# Reading the interface between a nanobody and archaeal SRP19

How do you grip a surface where a few greasy side chains sit among charged groups and exposed loop backbone? Covering the hydrophobic parts pays, but burying a polar group without a partner costs. That is the problem posed by this site on the archaeal signal recognition particle 19 kDa protein (SRP19).

Target sequence: MKQPGKRVIWPANLDSTKSREEGRKLAKGLAVQAPRLEEINEAATRLSLEAEVAAGKSRPRSWWEKGGYVILPKNDARTTMLRSLASEIKKIRAAKSSQEKTRK

Starting nanobody (VHH): EVQLVESGGGLVQAGGSLRLSCAASGFIFSIGLGTWYRQAPGKEREWVAAIVGEDYIDYADSVKGRFTISRDNSKNTVYLQMNSLKPEDTAVYYCNVYARDYGGRHGNYWGQGTQVTVSS

This is the structural model for those sequences.
């Protein structure tokens, strides 16, 4: 049972590699490719949002995909929240790409 | 012990402007999400605007281009600048904030509302 005032966010909700039937809730161009739970958690932190990570869980319609989910605050600005998470993940990836070094 | 104090409402002629403020007082450490709603007498509550972080802003179609939501993190305050006001904007305006307190807990907080009346 979900906690009052909170919403489950599955990685599929912002995943550009998933169809809407598979759980994507953003337009494909706004979504991010194969987001990970740790990226969603870091994005939430940057936005001053509480994220509770529940690893190893699956969506009812994708029980074979045990990637887990994140619990975030519930409100009527759901699309804006999903957009903010996806955009922050893109920034996180861009920053890590700039810091990555390929060695010998 | 978190309290939201809404201010800036009042009576204004059509075409005028008002700026609503929603200040989080008490032991707020940070605001993550600010949202404005409004409710006219006899109508259902209507979502108006939202801000997540600094850049993630959205508006209801009925106010887009006329209203601007913003925030000031140093004051733990969310604002709603309302321009080109119409009689249809008459309502009680409510602030909703998702914020973290100094105890590390997150909560969803509502103000008590501020009346905006737009006369023709």
């Amino acid at each position: 049972m979900k906690q009052p005032g909170k919403r489950v966010i599955w990685p599929a909700n912002l995943d550009s590699t998933k169809s809407r039937e598979e759980g994507r809730k953003l337009a494909k161009g706004l979504a991010v490719q194969a987001p990970r739970l740790e990226e969603i958690n870091e994005a939430a932190t940057r936005l001053s949002l509480e994220a509770e990570v529940a690893a190893g869980k699956s969506r009812p319609r994708s029980w074979w995909e045990k990637g887990g989910y994140v619990i975030l605050p519930k409100n009527d600005a759901r699309t804006t929240m999903l957009r903010s998470l996806a955009s922050e993940i893109k920034k996180i990836r861009a920053a890590k790409s700039s810091q990555e070094k390929t060695r010998k | 012990e978190v309290q939201l104090v809404e201010s800036g409402g009042g009576l204004v002629q059509a075409g005028g402007s008002l700026r609503l403020s929603c200040a989080a007082s008490g032991f707020i450490f940070s605001i993550g999400l600010g949202t404005w709603y409004r409710q006219a007498p006899g109508k259902e509550r209507e979502w108006v605007a939202a801000i997540v972080g600094e850049d993630y802003i959205d508006y209801a179609d009925s106010v887009k281009g006329r209203f601007t939501i913003s925030r000031d993190n140093s004051k733990n305050t969310v604002y709603l600048q309302m321009n080109s006001l119409k009689p249809e904007d008459t309502a009680v305006y409510y602030c909703n904030v998702y914020a973290r307190d100094y105890g590390g807990r997150h909560g969803n907080y509502w103000g008590q509302g501020t009346q905006v009346t737009v006369s023709s």

All structures and binding outcomes here come from computational prediction, not measurement. Numbering is sequential along each chain, with no antibody scheme. Every mutation is in the nanobody and is made on the parent sequence, the best design so far.

## Step 1: Val52→Leu, Asn108→Leu

Introduce these mutations and predicted binding declines. In the parent, CDR2's Val52 rests on target Leu47, Thr80 and Ser84, while CDR3's Asn108 only grazes the target. The variant has no reliable pose, so its contacts cannot explain the loss.

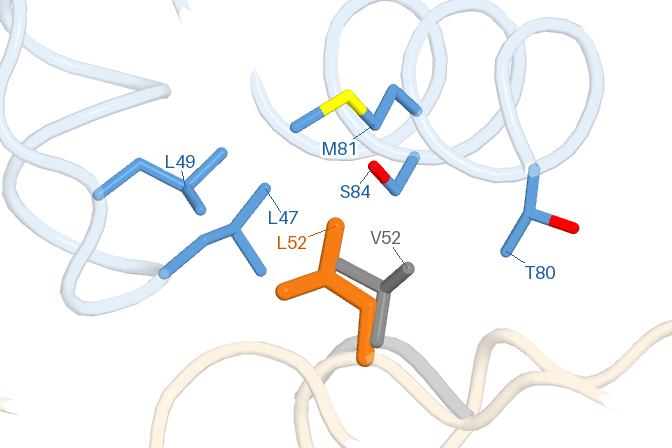
Val52→Leu near target Leu47, Leu49 and Thr80, with the old side chain gray, the new one orange and target residues blue. Here and below, any dashes link polar atoms that lie close in one sampled model; the text counts only contacts that most of the models share.

## Step 2: Ser30→Tyr, Tyr56→Ser

The predicted effect is unfavorable. CDR1's Ser30 has little contact to lose, but CDR2's Tyr56 lies against target Leu47, Ser84, Ser87 and Glu88, hydrogen bonding to Ser87, Glu88 and Lys91. Serine probably cannot cover that span, though no dependable pose emerges to check.

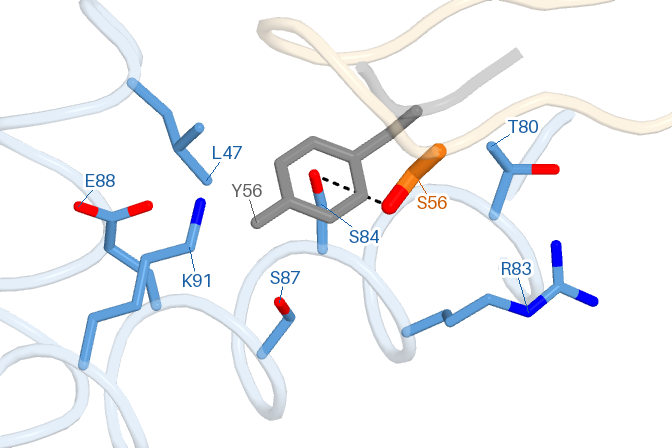
Tyr56→Ser beside target Ser84, Ser87, Glu88 and Lys91.

## Step 3: Val52→Leu, His106→Phe

This variant is predicted to bind about as tightly as the parent, which stays. Leu52 trades target Thr80 for Leu49. In CDR3, Phe106 gives up histidine's hydrogen bonds to target Glu50 and packs against Leu49 and Glu50. Leucine is evidently tolerated at 52, which casts suspicion on Leu108 in step 1.

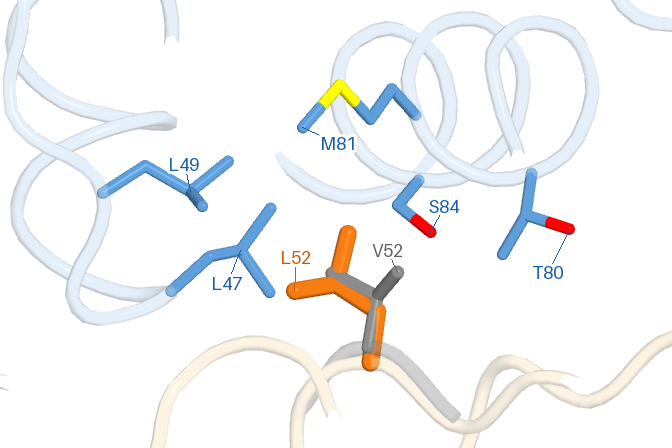
Val52→Leu among target Leu47, Leu49, Thr80 and Ser84.

## Step 4: Leu33→Ala, Tyr56→Asp

The modelled interaction is greatly weakened, with no trustworthy pose. Alanine shortens the CDR1 side chain that meets target Asn75, and aspartate replaces a ring with a negative charge near target Glu88. Lost packing and repulsion are both plausible causes.

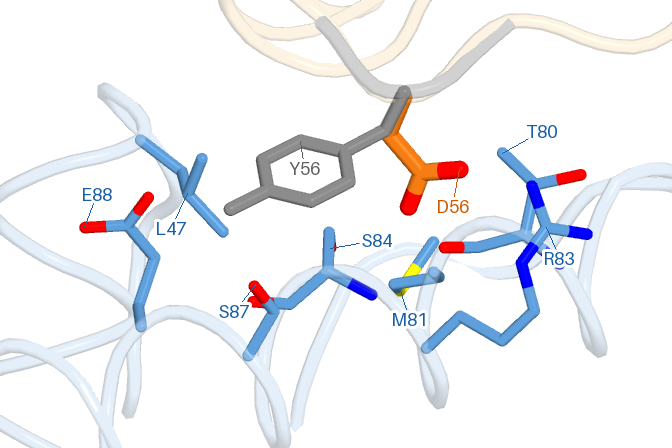
Tyr56→Asp overlaid on the parent's pose, near target Ser84, Ser87 and Glu88.

## Step 5: Leu33→Gly, Tyr98→Trp

Placed in the parent, these shift predicted binding sharply downward, and the complex cannot be modelled with confidence. Glycine removes the side chain touching target Asn75. Tryptophan may be too bulky where CDR3's Tyr98 meets target Leu49 and Pro73.

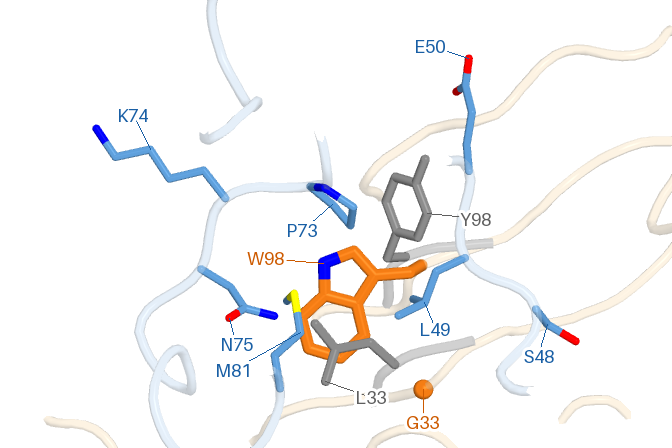
Tyr98→Trp and Leu33→Gly overlaid on the parent's pose, near target Leu49, Pro73 and Asn75.

## Step 6: Asp55→Glu, His106→Trp

Set against the parent, this is a roughly equivalent predicted binder and is not kept. CDR2's Glu55 reaches a salt bridge with target Lys91 but also approaches Glu88, so the charges may offset. Trp106 exchanges hydrogen bonds to target Glu50 for packing across Ser48, Leu49 and Glu50.

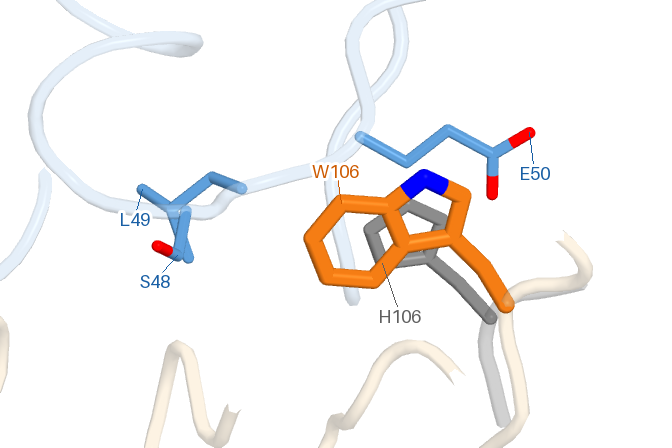
His106→Trp against target Ser48, Leu49 and Glu50.

## Step 7: His106→Tyr, Asn108→Ser

Make these mutations and predicted binding improves, giving a new parent. Tyr106 covers target Ser48, Leu49 and Glu50, and its backbone hydrogen bonds to Gln3. Ser108 forms a backbone-to-backbone hydrogen bond with target Lys2 and touches Pro4. Together they appear to fasten CDR3 to the target's N-terminus.

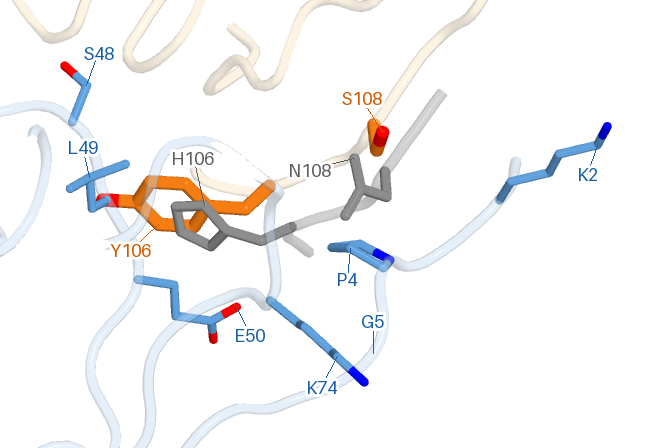
His106→Tyr and Asn108→Ser near target Lys2, Pro4, Leu49 and Glu50.

## Step 8: Ser30→Arg, Val52→Trp

The computed effect on binding is strongly unfavorable, leaving no credible pose. Ser30 hydrogen bonds to target Ser48 in the current parent, and arginine may break that bond. Tryptophan may also overfill the space beside target Leu47, Thr80 and Ser84, where valine and leucine fit.

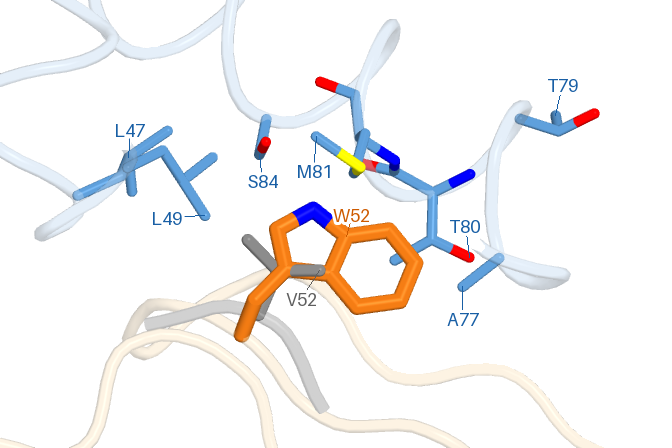
Val52→Trp overlaid on the parent's pose, among target Leu47, Thr80 and Ser84.

## Step 9: Tyr98→Phe, Gly107→Asp

This variant is expected to bind less tightly. Without the hydroxyl, residue 98 loses its hydrogen bond to the target's Glu50 backbone, along with its Pro4 and Leu49 contacts. Asp107 finds no stable partner where glycine brushes the target's N-terminus, and Ser108 leaves target Pro4.

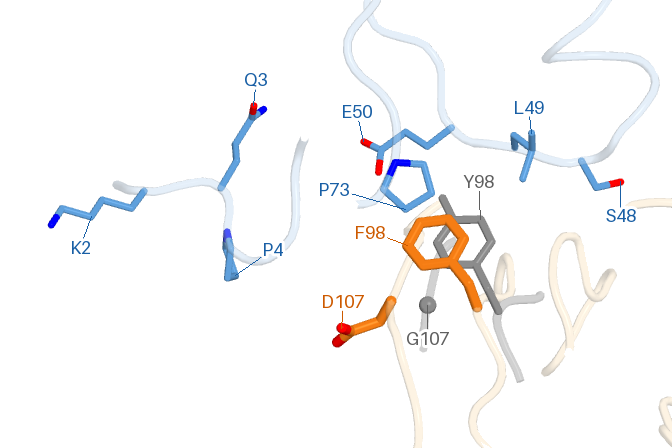
Tyr98→Phe and Gly107→Asp near target Pro4, Leu49, Glu50 and Pro73.

## Step 10: Ile31→Met, Tyr106→Arg

The predicted interaction is weakened. CDR1's residue 31 only skims target Ser48 either way. Arg106 hydrogen bonds to the target's Glu50 backbone but drops Ser48, Leu49 and Gln3, and the binder's Ser30 loses its hydrogen bond. A new salt bridge from binder Arg100 to target Glu50 apparently does not compensate.

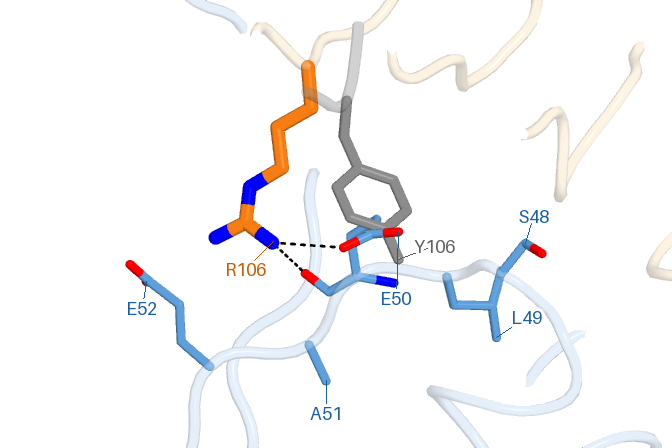
Tyr106→Arg beside target Ser48, Leu49 and Glu50.

## Step 11: Gly107→Gln, Ser108→Ala

These shift predicted binding unfavorably. Neither new residue keeps a lasting contact, so position 108's grip on target Lys2 and Pro4 disappears. Alanine can make the same backbone hydrogen bond as serine, so I suspect a change in loop shape.

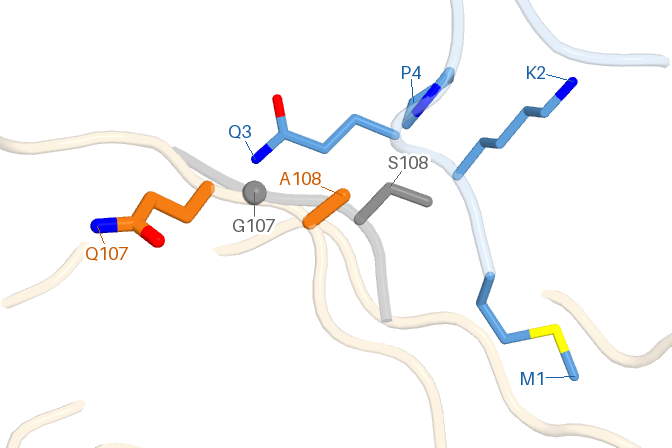
Ser108→Ala and Gly107→Gln beside target Met1 through Pro4.

## Step 12: Leu33→Phe, Asp58→Glu

This variant is a stronger predicted binder and becomes the parent. Phe33 keeps target Asn75 and adds hydrophobic Leu49, Pro73 and Met81. In CDR2, Asp58 hardly reaches target Thr80, whereas Glu58 hydrogen bonds to the Arg78, Thr79 and Thr80 backbone and the Thr79 side chain.

One extra methylene seems to bring the carboxylate to the start of a helix, where free backbone NH groups welcome it. Either mutation could drive the gain.

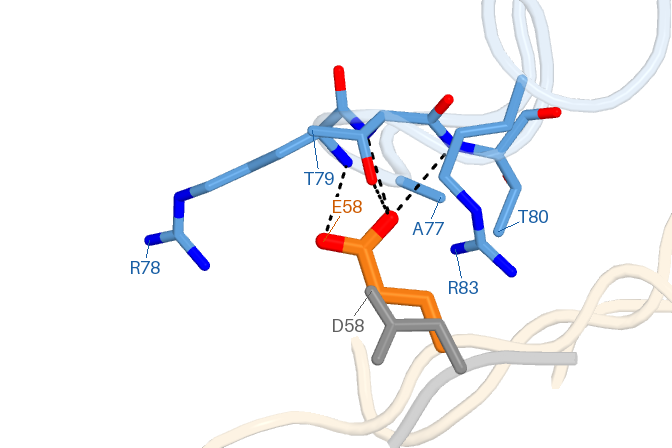
Asp58→Glu beside target Ala77, Arg78, Thr79 and Thr80.

## Step 13: Gly53→Met, Ser108→Met

Introduce both methionines and predicted binding falls. CDR2's Met53 gains packing against target Leu47, but Met108 loses Lys2 and Pro4. Binder Tyr98 and Tyr109 also let go of the target's N-terminus, suggesting that this segment needs a compact residue at 108.

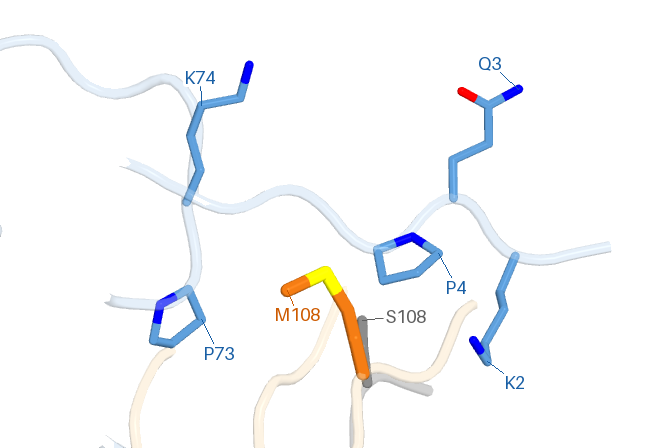
Ser108→Met near target Lys2, Pro4, Pro73 and Lys74.

## Step 14: Val52→Leu, Tyr56→Phe

The predicted effect is favorable, and both mutations carry forward. In this parent Val52 touches only target Thr80 and Ser84, while leucine also reaches Leu47 and Leu49. Phe56 lies along target Arg83, Ser84 and Ser87 without tyrosine's hydrogen bonds, so the ring seems to matter more than the hydroxyl. Binder Thr35 also gains a hydrogen bond to target Asn75.

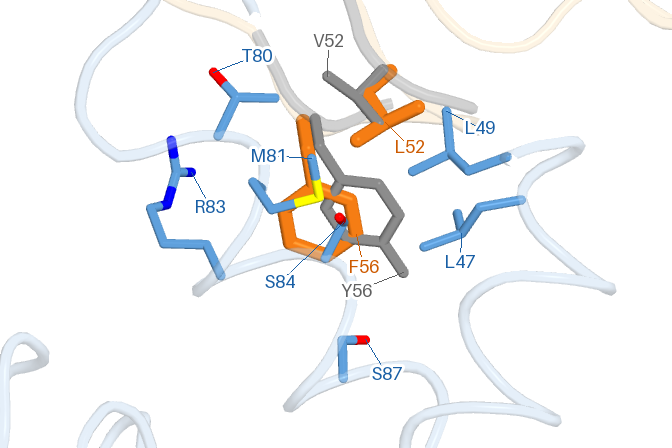
Tyr56→Phe and Val52→Leu near target Leu47, Leu49, Arg83, Ser84 and Ser87.

## Step 15: Ile57→Leu, Tyr98→His

The variant is computed to bind less tightly. CDR2's residue 57 remains peripheral. His98 keeps only target Pro73, losing Pro4, Leu49 and the Glu50 hydrogen bond, and binder residues 106 and 108 lose their backbone bonds. The shorter ring probably cannot bridge these target segments.

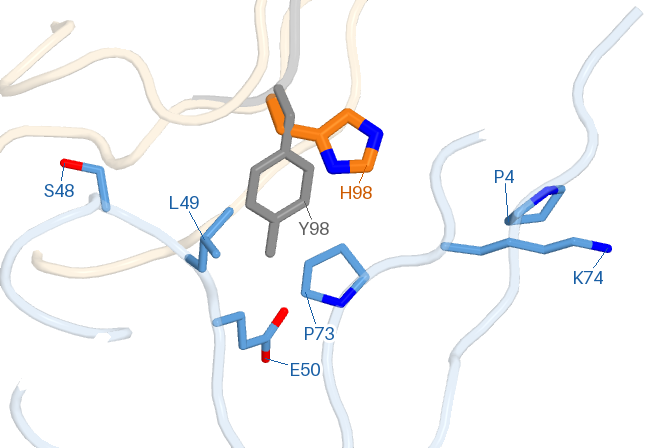
Tyr98→His near target Pro4, Leu49, Glu50 and Pro73.

## Step 16: Tyr106→Ser, Gly107→Asp

The modelled interaction is weakened. Ser106 retains only target Glu50, and Asp107 again has no consistent contact. Binder Tyr98, Ser108 and Tyr109 lose contacts with the target's N-terminus, which could reflect the missing ring, the missing glycine or both.

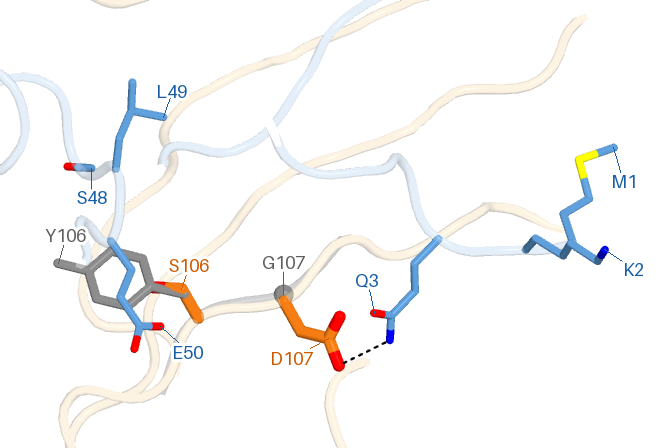
Tyr106→Ser and Gly107→Asp near target Lys2, Gln3, Leu49 and Glu50.

## Step 17: Phe56→Leu, Tyr106→Gly

These shift predicted binding far downward, and no convincing pose remains. Two rings go at once, one from the target helix around Ser84 and one from the Ser48 to Glu50 loop. Lost flat packing surface is a likely cause, but the shares cannot be separated.

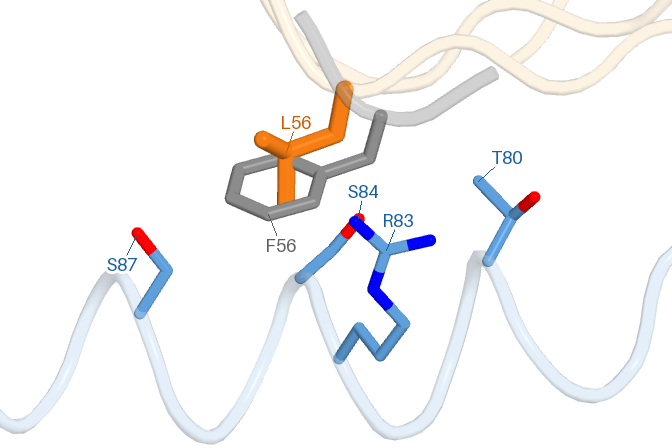
Phe56→Leu beside target Arg83, Ser84 and Ser87.

## Step 18: Ser30→Arg, Leu52→Val

Against the parent, this is a weaker predicted binder. Arg30 touches target Ser48 without serine's hydrogen bond, and Val52 withdraws from target Leu47 and Leu49. Arg30 permits a pose here, hinting that Trp52 is the larger problem in step 8, although the parents differ.

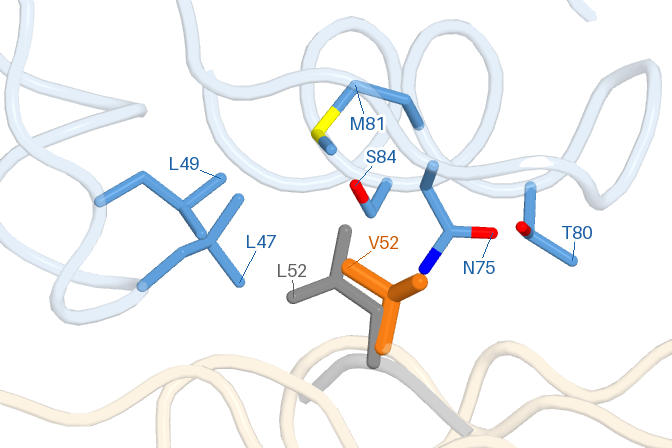
Leu52→Val among target Leu47, Leu49, Thr80 and Ser84.

## The best design and what this target wants

The step 14 design is best overall, with a confidently modelled interface and far better predicted binding than the start. It carries Leu33→Phe, Val52→Leu, Tyr56→Phe, Asp58→Glu, His106→Tyr and Asn108→Ser.

Final sequence: EVQLVESGGGLVQAGGSLRLSCAASGFIFSIGFGTWYRQAPGKEREWVAAILGEDFIEYADSVKGRFTISRDNSKNTVYLQMNSLKPEDTAVYYCNVYARDYGGRYGSYWGQGTQVTVSS

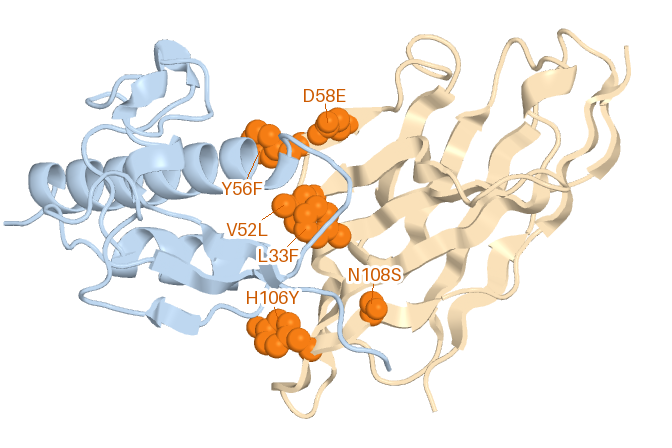
The final complex, with the target pale blue, the binder pale orange and side chains that differ from the start as orange spheres.

Mutations come in pairs, so single-position preferences are inferences. The predictions favor surrounding target Leu49 with Phe33, Leu52, Tyr98 and Tyr106, and laying an aromatic ring at 56 along the target's Arg83 to Ser87 helix.

For polar contacts, they favor Glu58 reaching the target's Arg78 to Thr80 backbone, Ser30 bonding to target Ser48, and Tyr98's hydroxyl meeting the target's Glu50 backbone. Gly107 and Ser108 suit the target's N-terminus, while framework Tyr37 and Trp47 hold target Asp76 in both the starting and final designs.

The predictions argue against shrinking 33, putting tryptophan at 52 or 98, removing the ring at 56 or 106, replacing Gly107, and placing a long hydrophobic side chain at 108.